Minibinder variants against transketolase

Target, transketolase (possibly a single domain of it): MALEDLAMFRSVPMSTVFYPSDGVSTEKAVELAANTKGICFIRTSRPENAIIYSNKEDFQIGQAKVVLKSQDDQVTVIGAGVTLHEVAAAFLMKKEKINIRVLDPFTIKPLDRKLILDSARATKGRILTVEDHYYEGGIGEAVSSAVVGEPSVTVTRLAISQVPRSGKPAELLKMFGIDKDAIVQAVKGLVSKA

Starting design, an 84-residue minibinder: SELLMQFRLFRRVLERILKRYEERGIENQSLRDALARVRQLEREVKKEVEANPDGEAAPRVILVEFRFPGGIEITMFFNEKPNQ

Folding the sequences together gives this model.
């Protein structure tokens, strides 16, 4: 599992860093990267994730996608790639009655700061990030930096903190505390902290 | 140029991570191959800039692919000028 690659790519000045979450957004990321001046990085995972987006969906650099939204969302959850699918599994397949907003960043750099802030304000200032990357230099760090000037916004982060071992993908996600069950527990913890 | 600066900085990042992998006994041929490609591309861009310091570089899109453990793949594009 690549645990420091996003940190590495974000460190390149003026780079564009994509982490598309399905085949549709991957195809769009490739098209955008081929037409963008400078260095672009597209992170993908194998095996391929299930399709989330219509072929007609519009994707732009620096524009995140709202994957799940309701009227009274209590937490904004941000996941990408594998972890976006874990969030979806947690809140589409489970009978949890907690309303959440789910964002897919699409680009980690530049980040969609406006949508993230608007979503945080709509969800009581609560952001949860979940990533298949080390805490250092990853998605949670980028989001935290984007919102640091907002005293009413807090960022809680689920990421990888230990050197990985071999194992089946689902076992590794659970071991690292970034699977669907860990996400549900983190959301419940945030809601209970009123 | 900004692209040459980006090549140099990314090359240095690749060199540091490979050095850390080697110190830990971690082998990754895909990253070694990517570093070799990035070094070659950096040299080619540098020669082009030196040969034509006042001219416009030809449009180009260069693609480099490499793999990390755990099924993570990286596609890197180098685009000096957009085709459109």
């Amino acid at each position: 599992m690549a645990l420091e690659d996003l940190a590495m790519f974000r460190s390149v000045p003026m780079s564009t860093v994509f982490y598309p979450s399905d085949g549709v957004s991957t195809e769009k990321a490739v098209e955008l990267a081929a037409n963008t001046k400078g260095i672009c990085f597209i992170r993908t995972s194998r095996p391929e994730n299930a399709i989330i987006y219509s072929n007609k969906e519009d994707f732009q650099i620096g524009q995140a996608k709202v994957v799940l939204k309701s009227q009274d969302d209590q937490v904004t959850v941000i996941g990408a790639g594998v972890t976006l699918h874990e969030v979806a599994a947690a809140f589409l397949m489970k009978k949890e009655k907690i309303n959440i907003r789910v964002l897919d960043p699409f680009t980690i750099k530049p980040l969609d700061r406006k949508l993230i802030l608007d979503s945080a304000r709509a969800t009581k200032g609560r952001i949860l990030t979940v990533e298949d990357h080390y805490y250092e230099g990853g998605i949670g760090e980028a989001v935290s930096s984007a919102v640091v000037g907002e005293p009413s916004v807090t960022v809680t982060r689920l990421a990888i903190s230990q050197v990985p071992r071999s194992g089946k993908p689902a076992e590794l996600l659970k071991m690292f505390g970034i699977d669907k069950d860990a996400i549900v527990q983190a959301v419940k913890g945030l809601v209970s902290k009123a | 140029s900004e692209l040459l600066m980006q090549f140099r900085l990314f090359r240095r990042v690749l060199e540091r991570i490979l050095k850390r992998y080697e110190e830990r006994g971690i082998e990754n041929q895909s990253l070694r191959d990517a570093l070799a490609r990035v070094r070659q591309l950096e040299r080619e861009v540098k020669k082009e800039v030196e040969a034509n310091p006042d001219g416009e570089a030809a449009p180009r899109v260069i693609l480099v692919e490499f793999r990390f453990p755990g099924g993570i793949e990286i596609t890197m594009f180098f685009n000096e000028k957009p085709n459109q």

The site combined a target helix bearing D5, M8 and F9, a strand running from I39 to S45, and their flanking residues. In the starting design, the binder's second strand paired with the target strand through backbone hydrogen bonds, while its first helix lay against target M8, F9, P13 and I39. All structures and binding effects described here came from computation rather than measurement. Each trial changed the best design so far, called the baseline.

1. The model said that E80N weakened the interface with the target. Binder E80, in the loop after the second strand, had only grazed target K37, and the variant could not be placed reliably. Losing a negative charge near that lysine may have mattered, but so faint a contact did not establish a cause. E80 was kept.

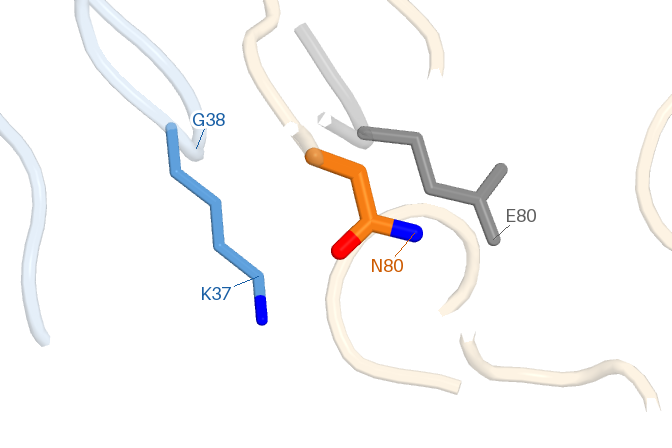
E80N near target K37 and G38, with the variant laid onto the earlier pose, the old side chain in gray, the new one in orange and target residues in blue. The close-ups each come from a single predicted structure, whose polar contacts are dashed; the discussion ignores those that don't recur across predictions.

2. In this binder, P69L was predicted to reduce binding. P69, on the first strand, had rested against target M1 and made backbone hydrogen bonds with M1 and A2. The leucine variant had no dependable pose to compare. Proline restricts the backbone, so it may have held this segment in a shape suited to the start of the target chain. The baseline stood.

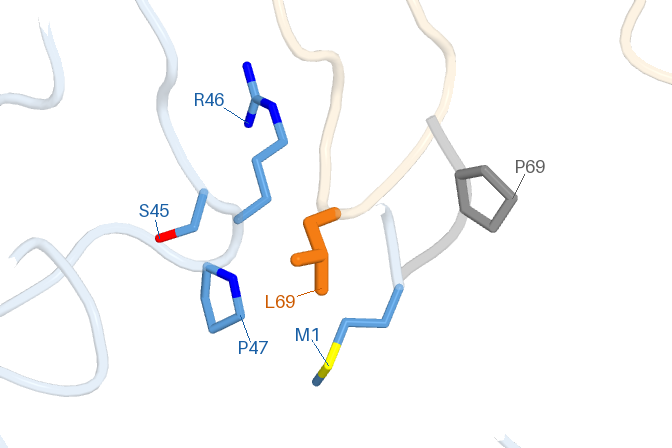
P69L laid onto the earlier pose, with target M1, S45, R46 and P47.

3. Owing to I17M, the modelled complex strengthened. On the first helix, I17 had touched target E4 and M8, whereas methionine touched D5 and M8. Its longer, unbranched side chain probably adapted better to the target helix. The gain came even though binder F68 lost contact with target F9, and binder I72 with target S45. I17M was carried forward.

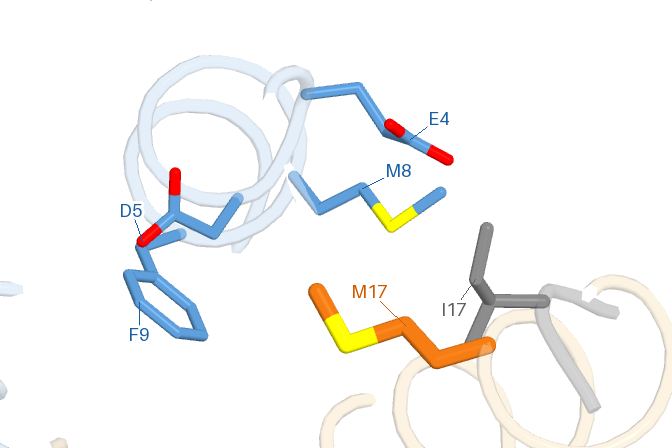
I17M beside target E4, D5, M8 and F9.

4. F68L rendered the binder more potent in predicted binding. This first-strand position lay against target A2 and D5 both before and after, so the contacts did not explain the gain. With the ring already out of touch with target F9, a smaller hydrophobic side chain may simply have fitted more easily. The baseline became I17M+F68L.

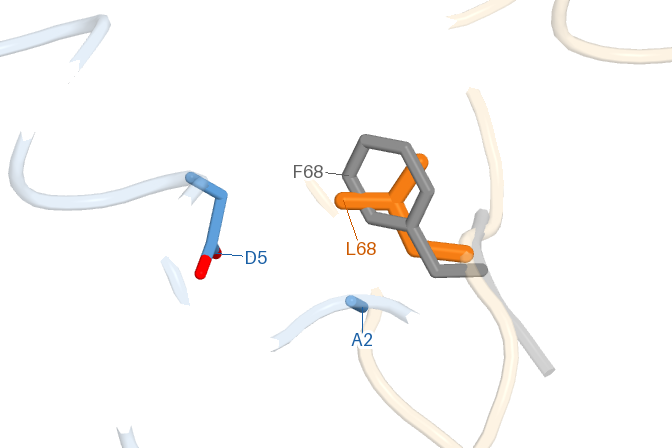
F68L beside target A2 and D5.

5. R20E on the binder left computed binding flat against the baseline. R20, on the first helix, had formed a salt bridge with target E4, and glutamate put a like charge there instead. Binder P82 also lost contact with target N35. Tolerance of a full charge reversal suggested that this bridge contributed little, as is common where water can screen the charges. The mutation was not kept.

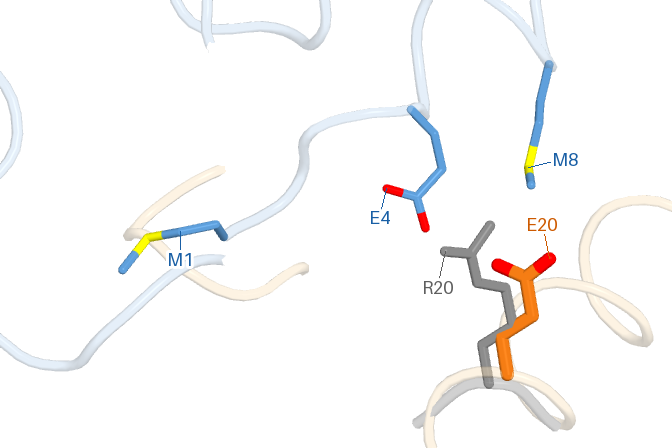
R20E with target M1, E4 and M8.

6. When T75W was assessed, the binder performed like the baseline in the model. Both residues made the same backbone hydrogen bond from the second strand to target I42, and the backbone of binder E73 gained a bond to target T44. The large indole found no steady packing partner, suggesting that position 75 worked mainly through its backbone. T75 stayed.

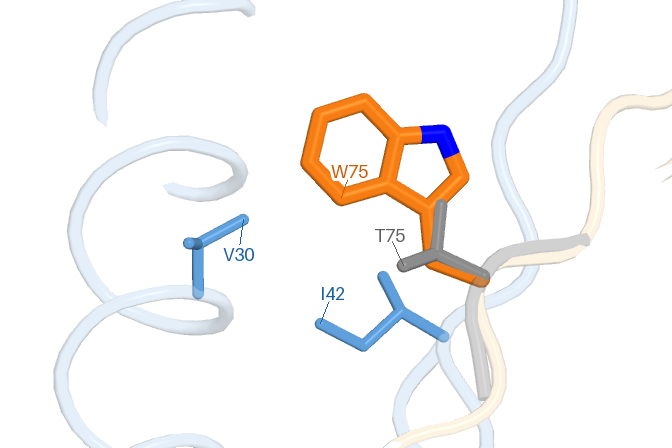
T75W with target V30 and I42.

7. According to the model, F78H left the interface about as strong as before. Histidine lay against target G38 and I39 just as phenylalanine had, and binder P82 picked up a contact with target T36. A smaller, more polar ring apparently served equally well at this end of the second strand. The baseline was unchanged.

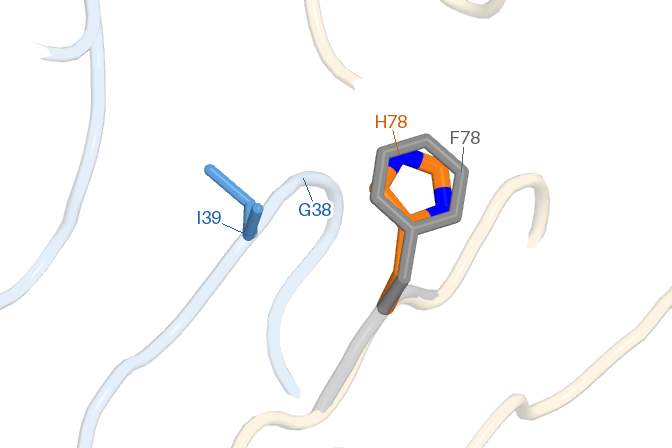
F78H beside target G38 and I39.

8. In this binder, N79S did not appreciably alter predicted binding. N79, just past the second strand, had hydrogen-bonded to the backbone of target A34 and leaned on T36. The shorter serine gave up those contacts but kept the main-chain bond to target G38. The asparagine side chain therefore seemed dispensable in this baseline, at least when another small polar residue replaced it. N79 was retained.

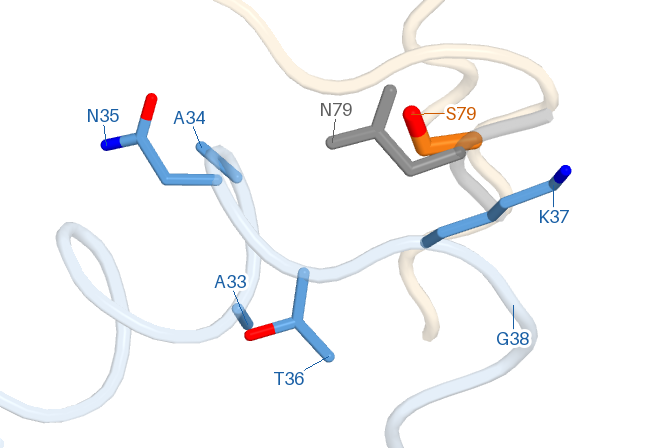
N79S with the target stretch from A33 to G38.

9. Owing to F10V, the predicted complex became far stronger. On the first helix, F10 had pressed against target F41, whereas valine met I39. New contacts formed between binder Q6 and target G38 and between binder L9 and target V12, and binder N79 gained a hydrogen bond to the backbone of target T36. Binder F78 lost its contact with target I39. One plausible reading was that the bulky ring had propped the surfaces apart and valine let them settle together. The baseline became F10V+I17M+F68L.

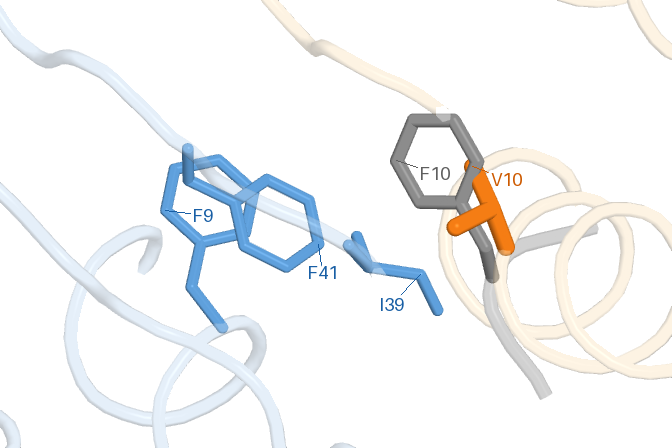
F10V with target F9, I39 and F41.

10. N79L rendered the binder less potent in computed binding. Leucine kept the main-chain bond to target G38 and touched N35, T36 and K37, but could not reproduce asparagine's hydrogen bonds to the backbone of A34 and T36. Binder P82 also came away from target N35 and K37. Since serine had been tolerated without the A34 bond, the cost more likely came from losing the newer T36 bond, placing a nonpolar group against polar backbone, or disturbing the binder loop. The mutation was dropped.

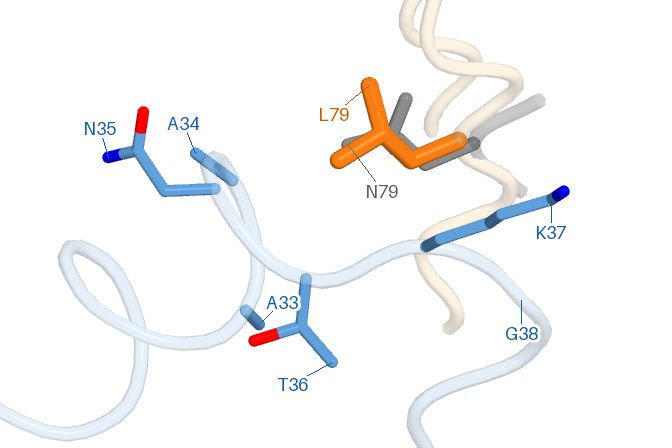
N79L with the target stretch from A33 to G38.

11. With I26A on the binder, predicted binding was level with the baseline. I26, in the loop after the first helix, had touched target M1, while alanine made no lasting contact. Binder M17 also lost its contacts with target D5 and F9. None of these appeared essential, which cautioned against crediting the earlier I17M gain to the D5 contact alone. I26 stayed.

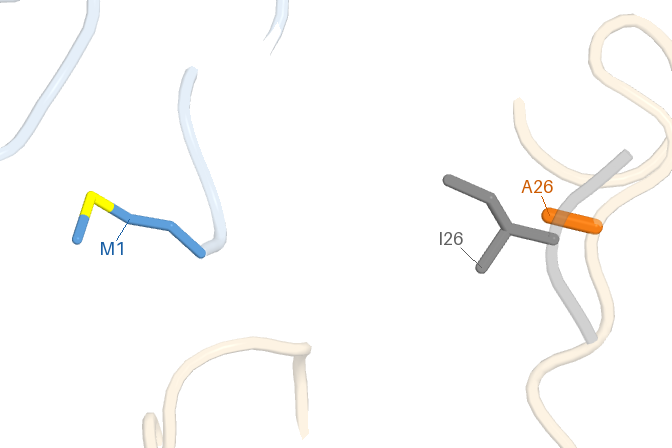
I26A beside target M1.

12. On assessment, Q6F was predicted to perform like the baseline. Early in the first helix, phenylalanine kept glutamine's contacts with target G38 and I39 and also reached M14. Binder P69 regained a backbone hydrogen bond with target M1. The extra hydrophobic contact brought no clear benefit, perhaps because it only made up for the loss of the polar amide. Q6 was kept.

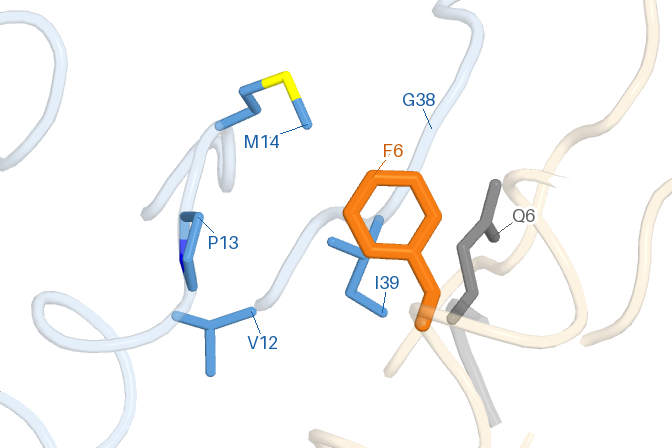
Q6F with target V12, P13, M14, G38 and I39.

13. The model indicated that N83S left the interface intact. N83, next to the binder's C-terminus, had only brushed target N35, and serine brushed N35 and K37. Binder I72 regained contact with target S45. Such glancing contacts at position 83 were consistent with a tail that contributed little, and the baseline stood.

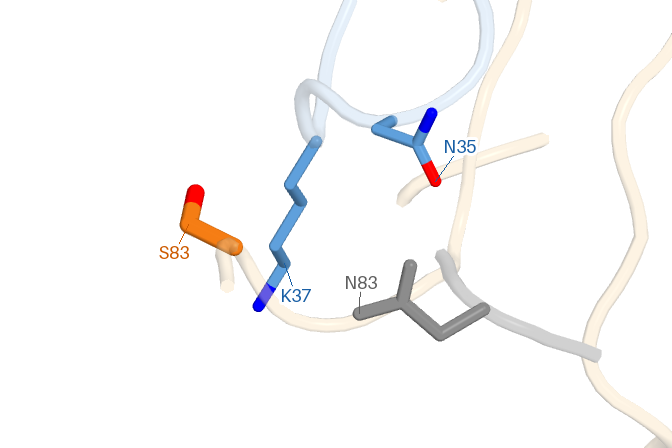
N83S near target N35 and K37, with the old binder laid onto the new pose.

14. In this binder, E73T made no clear difference to computed binding. E73, on the second strand, had lain along target R46 and formed a salt bridge with it. Threonine lost those interactions but preserved the backbone pairing with target T44 and added a hydrogen bond from its backbone to that residue. Either the salt bridge was worth little or the new bond offset its loss. E73 was retained.

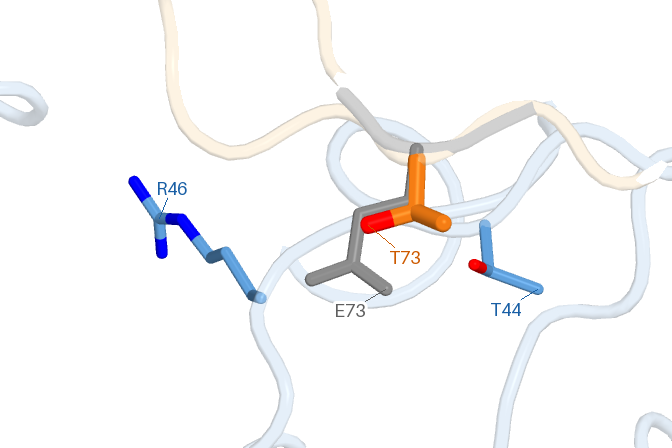
E73T beside target T44 and R46.

15. With Y21K, the modelled complex held about as well as before. Y21, on the first helix, had rested on target M1, whereas lysine found no stable partner on the target. Binder V13 also lost contact with target M8. As with I26A, giving up a side-chain contact to M1 seemed to cost little. The mutation was not carried forward.

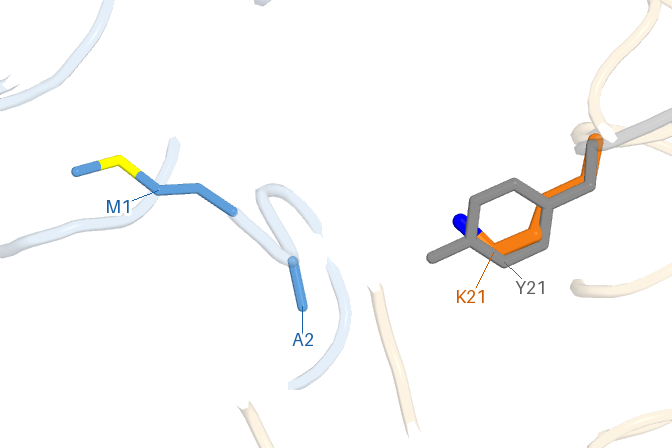
Y21K beside target M1 and A2.

16. F77Y rendered the binder neither more nor less potent in predicted binding. From the second strand, either ring sat against target A33, A34 and I42 while the backbone bonded to C40. The added hydroxyl made no new interaction with the target, so the shared aromatic ring probably did the packing in both. F77 stayed.

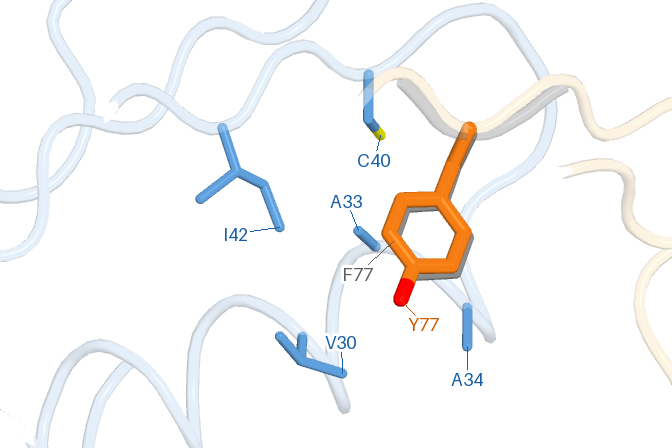
F77Y with target V30, A33, A34, C40 and I42.

17. When N83Y was assessed, predicted binding roughly matched the baseline. Despite its size, tyrosine only skimmed target N35, as asparagine had. Binder I72 gained contact with target S45, while binder R16 lost contact with target M8. Together with N83S, this suggested that side-chain size mattered little at this tail position. The baseline was kept.

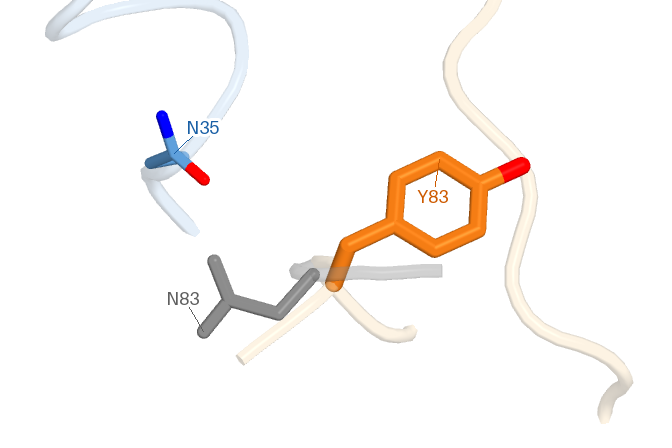
N83Y beside target N35.

The best design overall was F10V+I17M+F68L. It was predicted to bind far better than the starting design, and the model placed its interface with confidence.

Final design: SELLMQFRLVRRVLERMLKRYEERGIENQSLRDALARVRQLEREVKKEVEANPDGEAAPRVILVEFRLPGGIEITMFFNEKPNQ

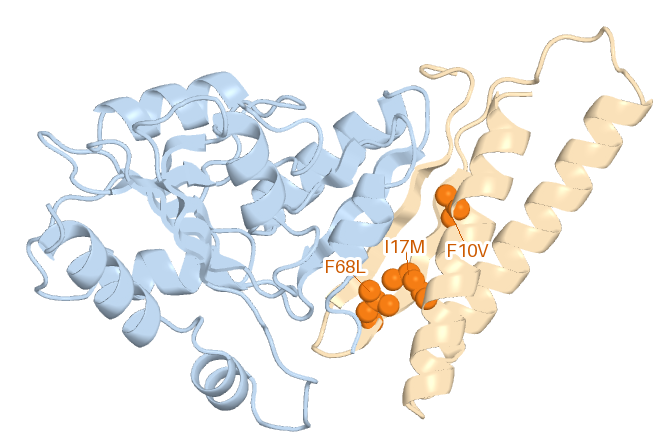
The whole final complex, with the target in pale blue, the binder in pale orange and the side chains changed by F10V+I17M+F68L as orange spheres.

Against this target, the predictions favored a paired strand flanked by well-fitted hydrophobic side chains. Binder G71, E73, T75, F77 and N79 made backbone hydrogen bonds with target R46, T44, I42, C40 and G38, respectively. Along that strand, binder I74 and M76 covered target F9 and F41, though neither was varied, and either F or Y at position 77 suited the patch formed by target A33, A34 and I42. The gains came beside the strand: a small valine at binder position 10 against target I39 mattered most, followed by a flexible methionine at 17 against target D5, M8 and F9 and a leucine at 68 against target A2 and D5.

The predictions also favored keeping binder P69, E80 and a small polar residue at 79. They disfavored phenylalanine at 10 or 68, leucine at 69 or 79, and asparagine at 80. The salt bridges from binder R20 and E73 and the contacts of binder Y21 and I26 with target M1 could each be given up singly, and larger aromatic side chains at 6, 75 or 83 brought no clear predicted gain.